Mutating a minibinder against a YCII-related domain-containing protein

The surface covered by the starting minibinder lay mainly across a helical stretch, a strand and a neighbouring loop of its target, a YCII-related domain-containing protein from Sporidiobolaceae. It mixed nonpolar side chains with arginines and backbone groups available for hydrogen bonding.

Target sequence: MLSLARPLARTSGLCLAQPARLSRRFPTSPVLRSFSMSASSAQKHNPWAEQLPKPADQLNSYLASLPDFAEGSKRMSIRPKHLEHAAEGFKLGWIVQAGATFADDSRTQMTGSWFLLREESLEKARARLAQDVYATDGAWDMSRATITPVAIAKH

Starting binder, 94 residues: DEAERIRREIQARGDRLVRMAENNGVSVAEYIDQAEASVGEPDGLFREFLDFLRENASSSPRAIWEAATREFLESLTEEELRQLRDQLDGIRYI

Modelled complex:
């Protein structure tokens, strides 16, 4: 296969990689391993899926800096779950914006996160962030976290 | 000229995806899966580009897959290049 022209990246014959090959991504997970084994005991609580206590625009806003552990951070292994959980926070309005921090301008080495989040108080903002899987499972070093109340400019 | 500028931007972003996997100790395929999942509404061209990266960046020397990436991007119209760039801008880094 040659990853050449777009049209052929999908339907080419021989070992042309099989771009259309994701056709097997749904079928069967061989095993939908029963949900039973996972369902009950391994499911992490998602702090971002809780019901807001009031409309998001009536909550305070906080800017958080959340460094990873300098060595041994488990960010990458936890990240799929974090992304799943955070998506709810964006939908419900807990999270206004967020992103990774990087070691330098190449932006190829993640070093932590930043969050612009809504909450009722500074202490509640810290408590909610501390329940994130990045905090509980070993990505963020919460002892180095900073959280500052902020105003968001309106237009 | 504008299309060439966008192609260079997209190629740099593809390289960044591969380097992100390298620098953070995960396979290219795994990181690309995470990147794809982070976009709210991935479209077919974006999936084709990511599939292309999965296939080529893992199995070819860098110079080879970079040249192949350029050929892939040269097959796109300027509108398709803008569409792809917009999708790449949707990748979340949290």
């Amino acid at each position: 296969m040659l990853s050449l022209a777009r049209p052929l990246a999908r339907t080419s014959g021989l070992c042309l990689a099989q771009p259309a090959r994701l056709s097997r991504r749904f079928p069967t997970s061989p095993v939908l391993r029963s949900f039973s084994m996972s369902a009950s005991s391994a499911q992490k609580h998602n702090p971002w899926a809780e019901q807001l206590p009031k409309p998001a625009d009536q909550l305070n806003s906080y800017l958080a800096s959340l460094p990873d552990f300098a060595e041994g951070s488990k960010r990458m292994s936890i990240r799929p779950k974090h992304l799943e959980h955070a998506a709810e926070g964006f939908k419900l309005g807990w999270i206004v914006q967020a992103g990774a921090t990087f070691a330098d301008d190449s932006r190829t080495q993640m070093t932590g996160s930043w969050f612009l989040l809504r909450e009722e108080s500074l202490e509640k903002a810290r408590a909610r962030l501390a329940q994130d899987v990045y905090a509980t499972d070993g990505a963020w070093d919460m002892s180095r976290a900073t959280i500052t109340p902020v105003a968001i400019a309106k237009h | 000229d504008e299309a060439e500028r966008i192609r260079r931007e997209i190629q740099a972003r593809g390289d960044r995806l591969v380097r992100m996997a390298e620098n953070n100790g995960v396979s290219v395929a795994e990181y690309i899966d995470q990147a794809e999942a982070s976009v709210g509404e991935p479209d077919g061209l974006f999936r084709e580009f990511l599939d292309f990266l999965r296939e080529n960046a893992s199995s070819s020397p860098r110079a080879i897959w970079e040249a192949a990436t350029r050929e892939f991007l040269e097959s796109l119209t300027e509108e398709e290049l803008r569409q792809l760039r917009d999708q790449l801008d949707g990748i979340r880094y949290i």

All structures and outcomes here came from a predictive model, not from measurement, and real binding may differ. Each step mutated the incumbent, the best design up to that point, and was compared with it.

Step 1. E to R at position 55 left the ranking about the same, and the starting design stayed. In binder helix 3, E55 had no steady partner, and the arginine only grazed target L4 in a shifted pose, so the charge reversal apparently had little to act on.

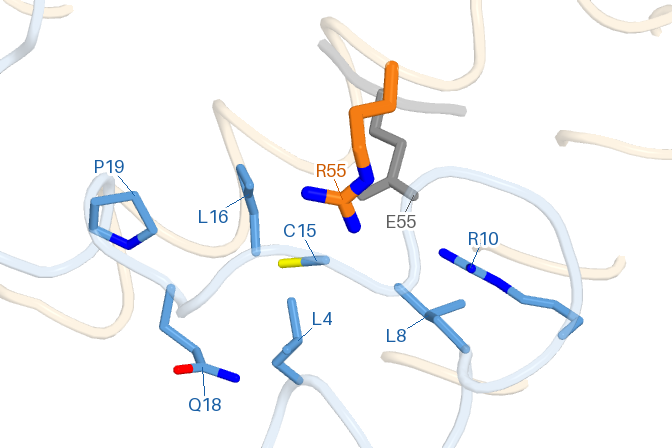
E to R at position 55, with the old side chain in gray, the new one in orange and target residues, including L4, L8 and R10, in blue. Dashes in these pictures mark polar contacts in a single prediction; the description keeps to bonds found in a majority of the models.

Step 2. M to L at position 20, E to K at position 55 and Y to W at position 93 together ranked far worse. Binder M20, in helix 1, had rested against target F102, T108 and M110. Binder Y93, in the tail, had also touched target F102 and M110 while pairing backbones with A100. The variant could not be placed reliably, perhaps because this shared nonpolar patch was disturbed.

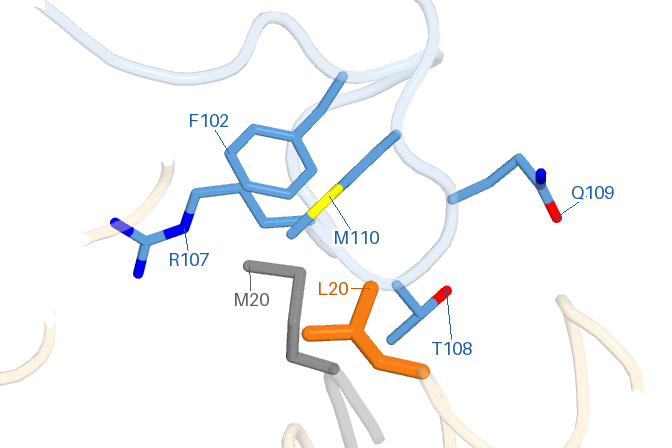
M to L at position 20, beside target F102, T108 and M110.

Step 3. L to I at position 76 was predicted to be harmless, but was not adopted. The leucine, in a binder loop, had leaned on target R6, which the isoleucine only brushed after the pose moved. That contact seemed to matter little.

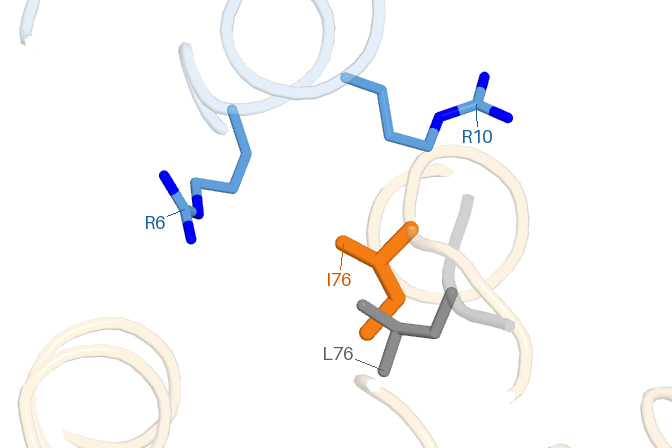
L to I at position 76, with target R6 and R10.

Step 4. Combining M to F at position 20, Y to P at position 31 and A to G at position 68 gave a far worse ranking and no dependable pose. Binder M20 had sat on the target's F102 patch and binder Y31 on target M76, while binder A68 had no lasting contact. Proline and glycine may have destabilized helices 2 and 4, or the rigid phenylalanine may have fitted poorly.

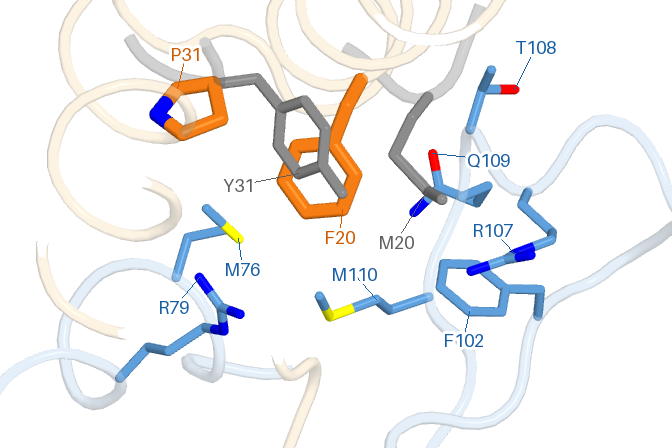
M to F at position 20 and Y to P at position 31, near target M76, F102 and M110.

Step 5. R to S at position 16 with R to A at position 54 was predicted to be very harmful. In helix 1, binder R16 had lain against target R107 and hydrogen-bonded to its backbone despite their like charges; binder R54 had no regular partner. No convincing complex emerged, possibly because serine lacked the reach, although neither mutation was tested alone.

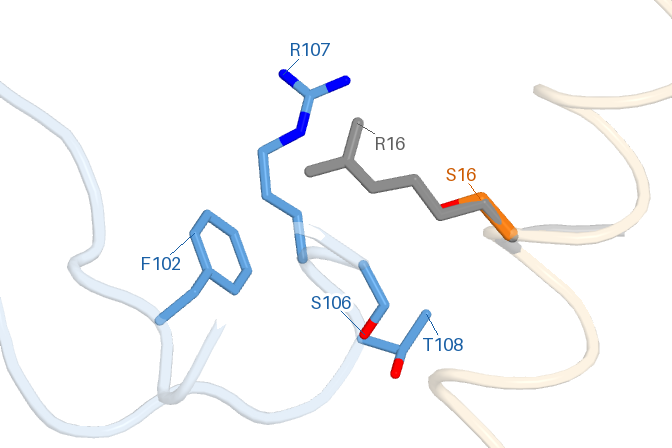
R to S at position 16, with the variant laid onto the earlier pose near target S106, R107 and T108.

Step 6. A to M at position 37 ranked better and gave a new incumbent. The alanine in helix 2 had made no steady contact, whereas the methionine reached target P80. The pose adjusted, and binder S38 met target L83. A longer nonpolar side chain probably helped seat helix 2 against the target's helical stretch.

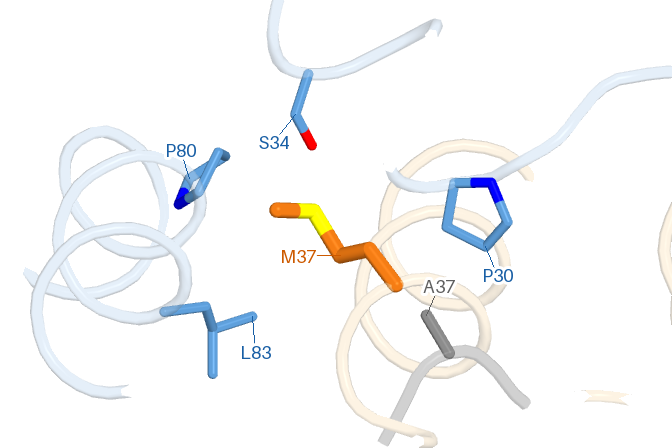
A to M at position 37, with target P80 and L83.

Step 7. With Q to I at position 34, the binder was predicted to bind far more weakly. From helix 2, Q34 had hydrogen-bonded to target R79 and the M76 backbone, and pressed against R79 and P80. An isoleucine side chain cannot form such bonds, a likely reason that the model found no reliable pose.

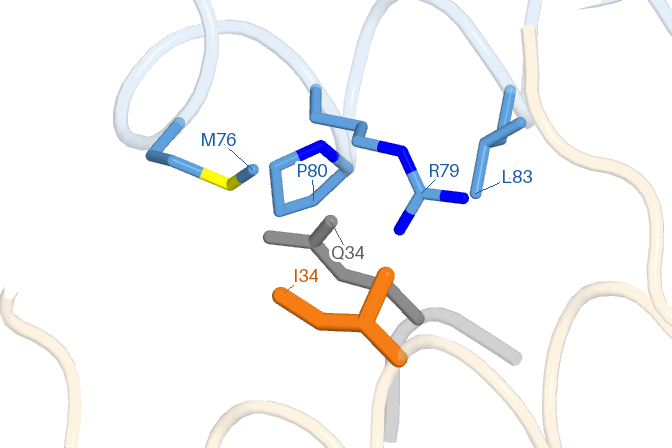
Q to I at position 34, among target M76, R79 and P80.

Step 8. N to L at position 24 ranked far worse. At the end of helix 1, leucine kept the asparagine's contact with target M76 but lost its hydrogen bonds to the backbone of T108 and M110. As the pose shifted, binder M20 left target M110 and binder S38 left target L83. The polar side chain seemed to hold the helix in register with the target loop.

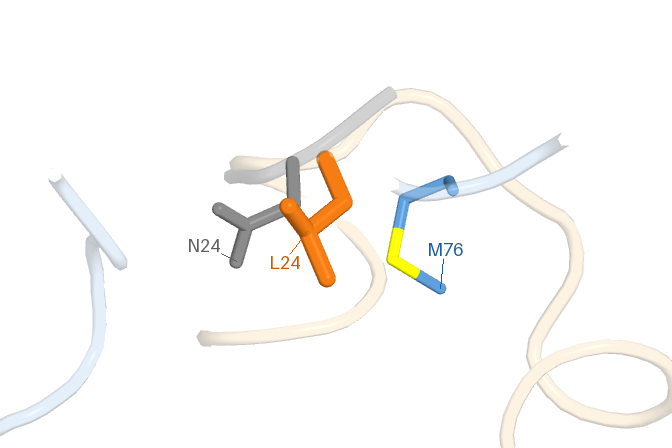
N to L at position 24 beside target M76, with the old binder laid onto the new pose.

Step 9. N to D at position 24 plus A to L at position 68 was predicted to be strongly harmful, and the binder's placement became uncertain. Aspartate lacks the amide donor of binder N24 and may have suited the target backbone poorly. However, binder A68 had by then been touching target L4, so added bulk there could also have contributed.

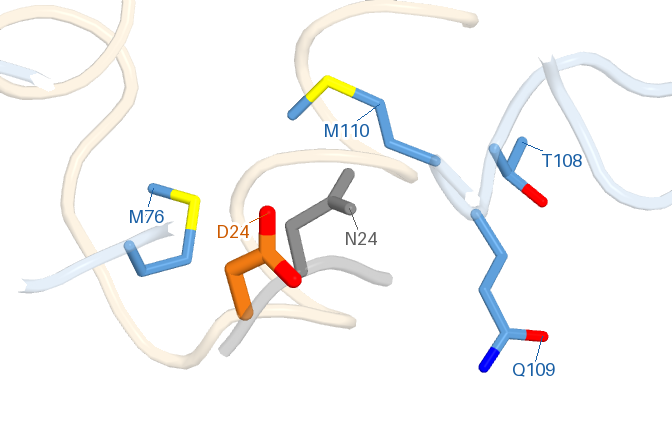
N to D at position 24, with target M76, T108 and M110.

Step 10. D to Q at position 33 made no clear difference to the ranking, so the incumbent remained. Binder D33, in helix 2, had formed a salt bridge with target R33, while the glutamine found no steady partner in a shifted pose. The bridge appeared dispensable.

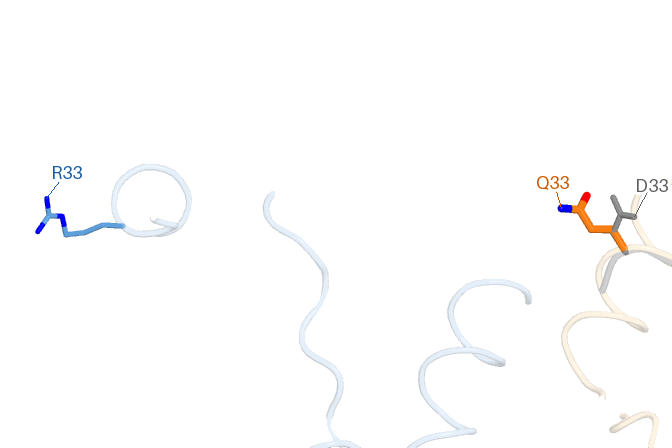
D to Q at binder position 33, with target R33.

Step 11. R to M at position 16 and S to P at position 38 ranked far worse as a pair, leaving no trustworthy pose. Methionine could not reproduce the arginine's hydrogen bond to the target R107 backbone, and proline may have distorted helix 2 where the serine had met target L83. Either could explain the result.

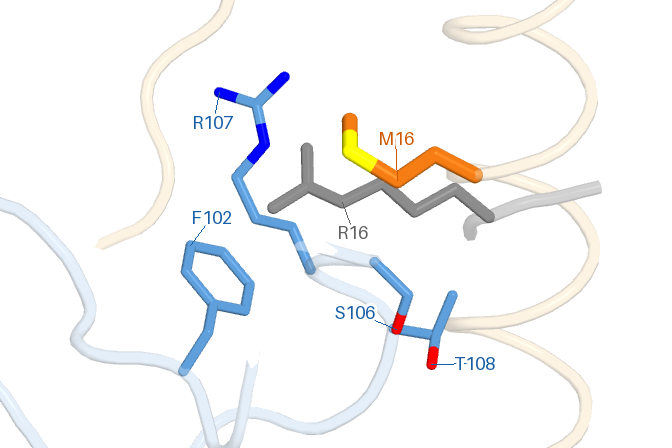
R to M at position 16, near target F102, R107 and T108.

Step 12. N to V at position 56 with E to W at position 80 was predicted to be helpful, and both entered the incumbent. Binder N56, in helix 3, had skimmed target S3, and binder E80, in helix 5, had formed a salt bridge with target R21. The pose changed and neither new residue made a steady contact, so the contacts did not explain the gain.

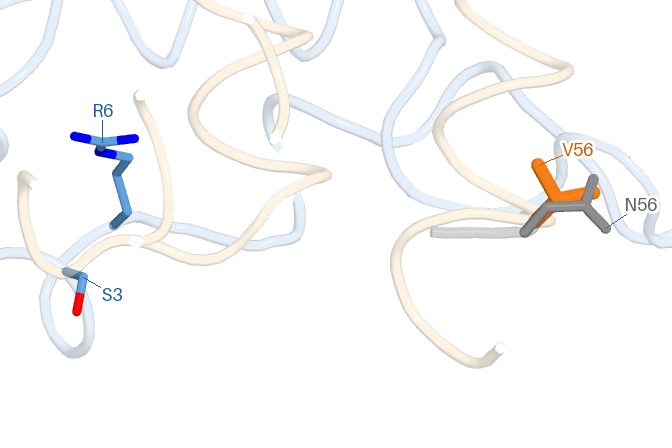
N to V at position 56, with target S3 and R6.

Step 13. After N to F at position 24 and Q to E at position 34, predicted binding was far weaker, with no credible pose. Both binder amides had hydrogen-bonded to target backbone, N24 at T108 and M110 and Q34 at M76. Neither new side chain normally donates a hydrogen bond, which plausibly accounted for the decline.

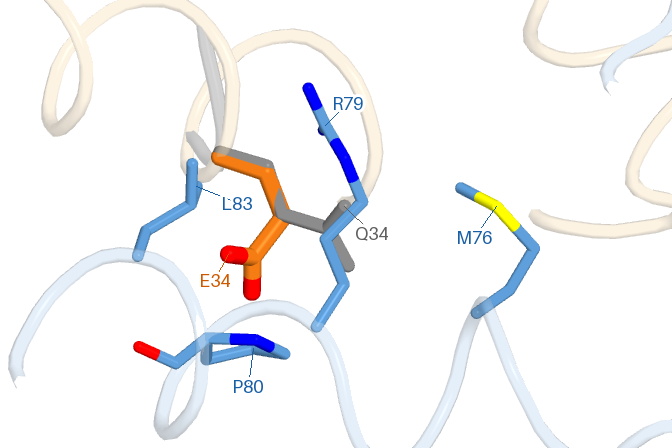
Q to E at position 34, with the variant laid onto the earlier pose near target M76, R79 and P80.

Step 14. N to H at position 24, F to Q at position 72 and W back to E at position 80 gave a design predicted to bind far more tightly, which became the incumbent. Binder H24 kept the hydrogen bond to the target M110 backbone and nestled against M76, Q109 and M110, while binder N23 took over bonding to the target T108 backbone. Where F72 and W80 had lacked steady partners, Q72 in helix 4 lay against target F26 and P27, and E80 formed a salt bridge with target R25. In the altered pose, binder E36 paired with target R33 and binder L45 met target R25, though binder Y93 left target M110. A firmer hold on the target loop around F26 may have driven the gain, but no single mutation could be credited.

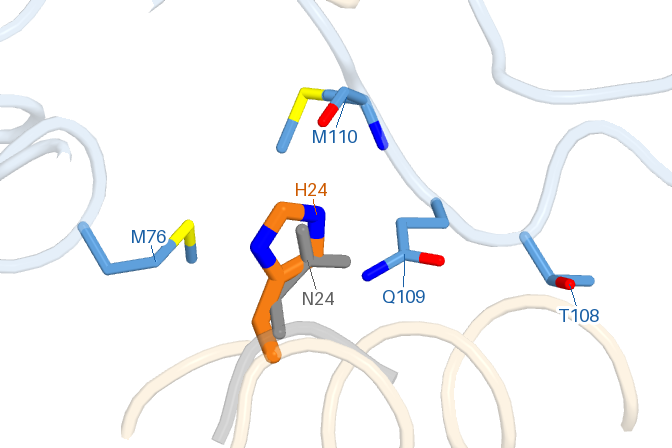
N to H at position 24 near target M76, Q109 and M110, with the old binder laid onto the new pose.

Step 15. N to D at position 23, L to I at position 45 and E to V at position 55 together ranked worse. Binder D23 still hydrogen-bonded to target T108, but no longer to its backbone. In helix 3, I45 lost the leucine's contacts with target R25 and F26, and V55 exchanged contact with target T28 and hydrogen bonds to S29 for contact with P19. The pose moved, parting binder E36 from target R33 and binder E48 from target R24 and R25, which suggested a looser fit along that loop.

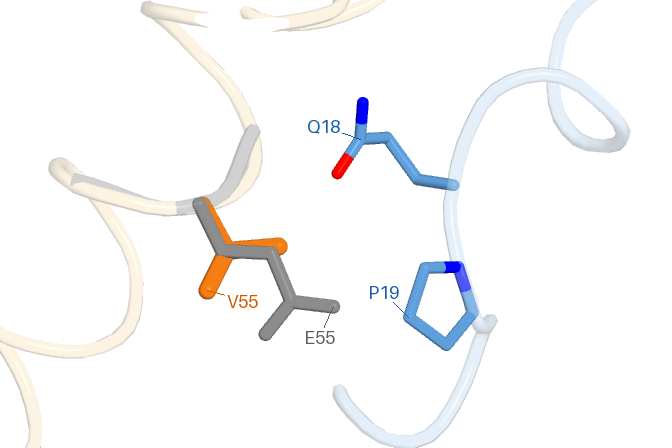
E to V at position 55 near target Q18 and P19, with the old binder laid onto the new pose.

Step 16. D to E at position 51 ranked about level with the incumbent and was not kept. The longer acid in helix 3 preserved the salt bridge to target R33 and also touched T28. Binder E36 lost target R33 and binder R92 lost target F90, so gains and losses may have cancelled.

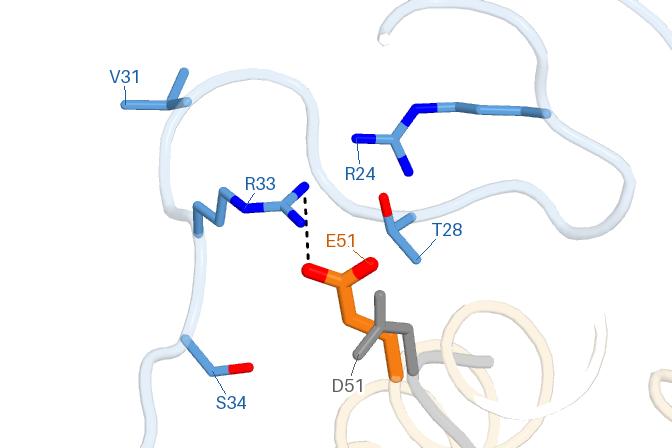
D to E at position 51, with target T28 and R33.

The best design came from step 14 and ranked far better than the start. It carried N to H at position 24, A to M at position 37, N to V at position 56 and F to Q at position 72.

Final sequence: DEAERIRREIQARGDRLVRMAENHGVSVAEYIDQAEMSVGEPDGLFREFLDFLREVASSSPRAIWEAATREQLESLTEEELRQLRDQLDGIRYI

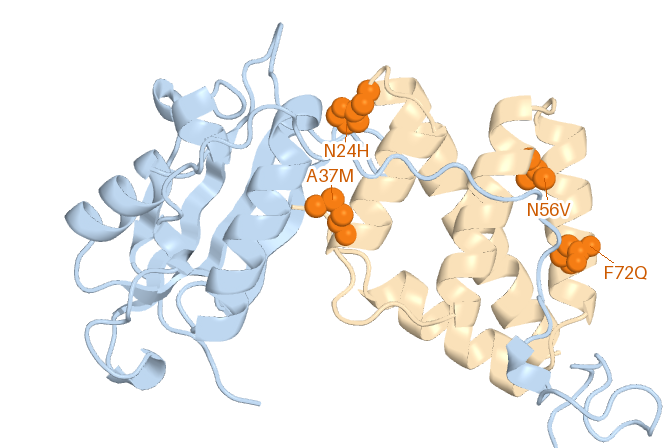
The whole final complex, with the target in pale blue, the binder in pale orange and side chains that differ from the start as orange spheres.

Against this target, the predictions favored hydrogen-bonding side chains set among nonpolar contacts. On the binder, that meant histidine or asparagine at position 24 and glutamine at 34 to reach target backbone, and methionine at 37 to cover target P80. Binder R16, M20, Y31 and Y93 looked worth preserving, though they were only mutated in combinations. The best design also gathered binder L45, F49, F52, Q72 and L76 around target F26, and offered acidic side chains to target R25 and R33. The predictions argued against purely nonpolar residues at binder positions 24 and 34 and, less certainly, against acids at those positions or prolines in helix 2.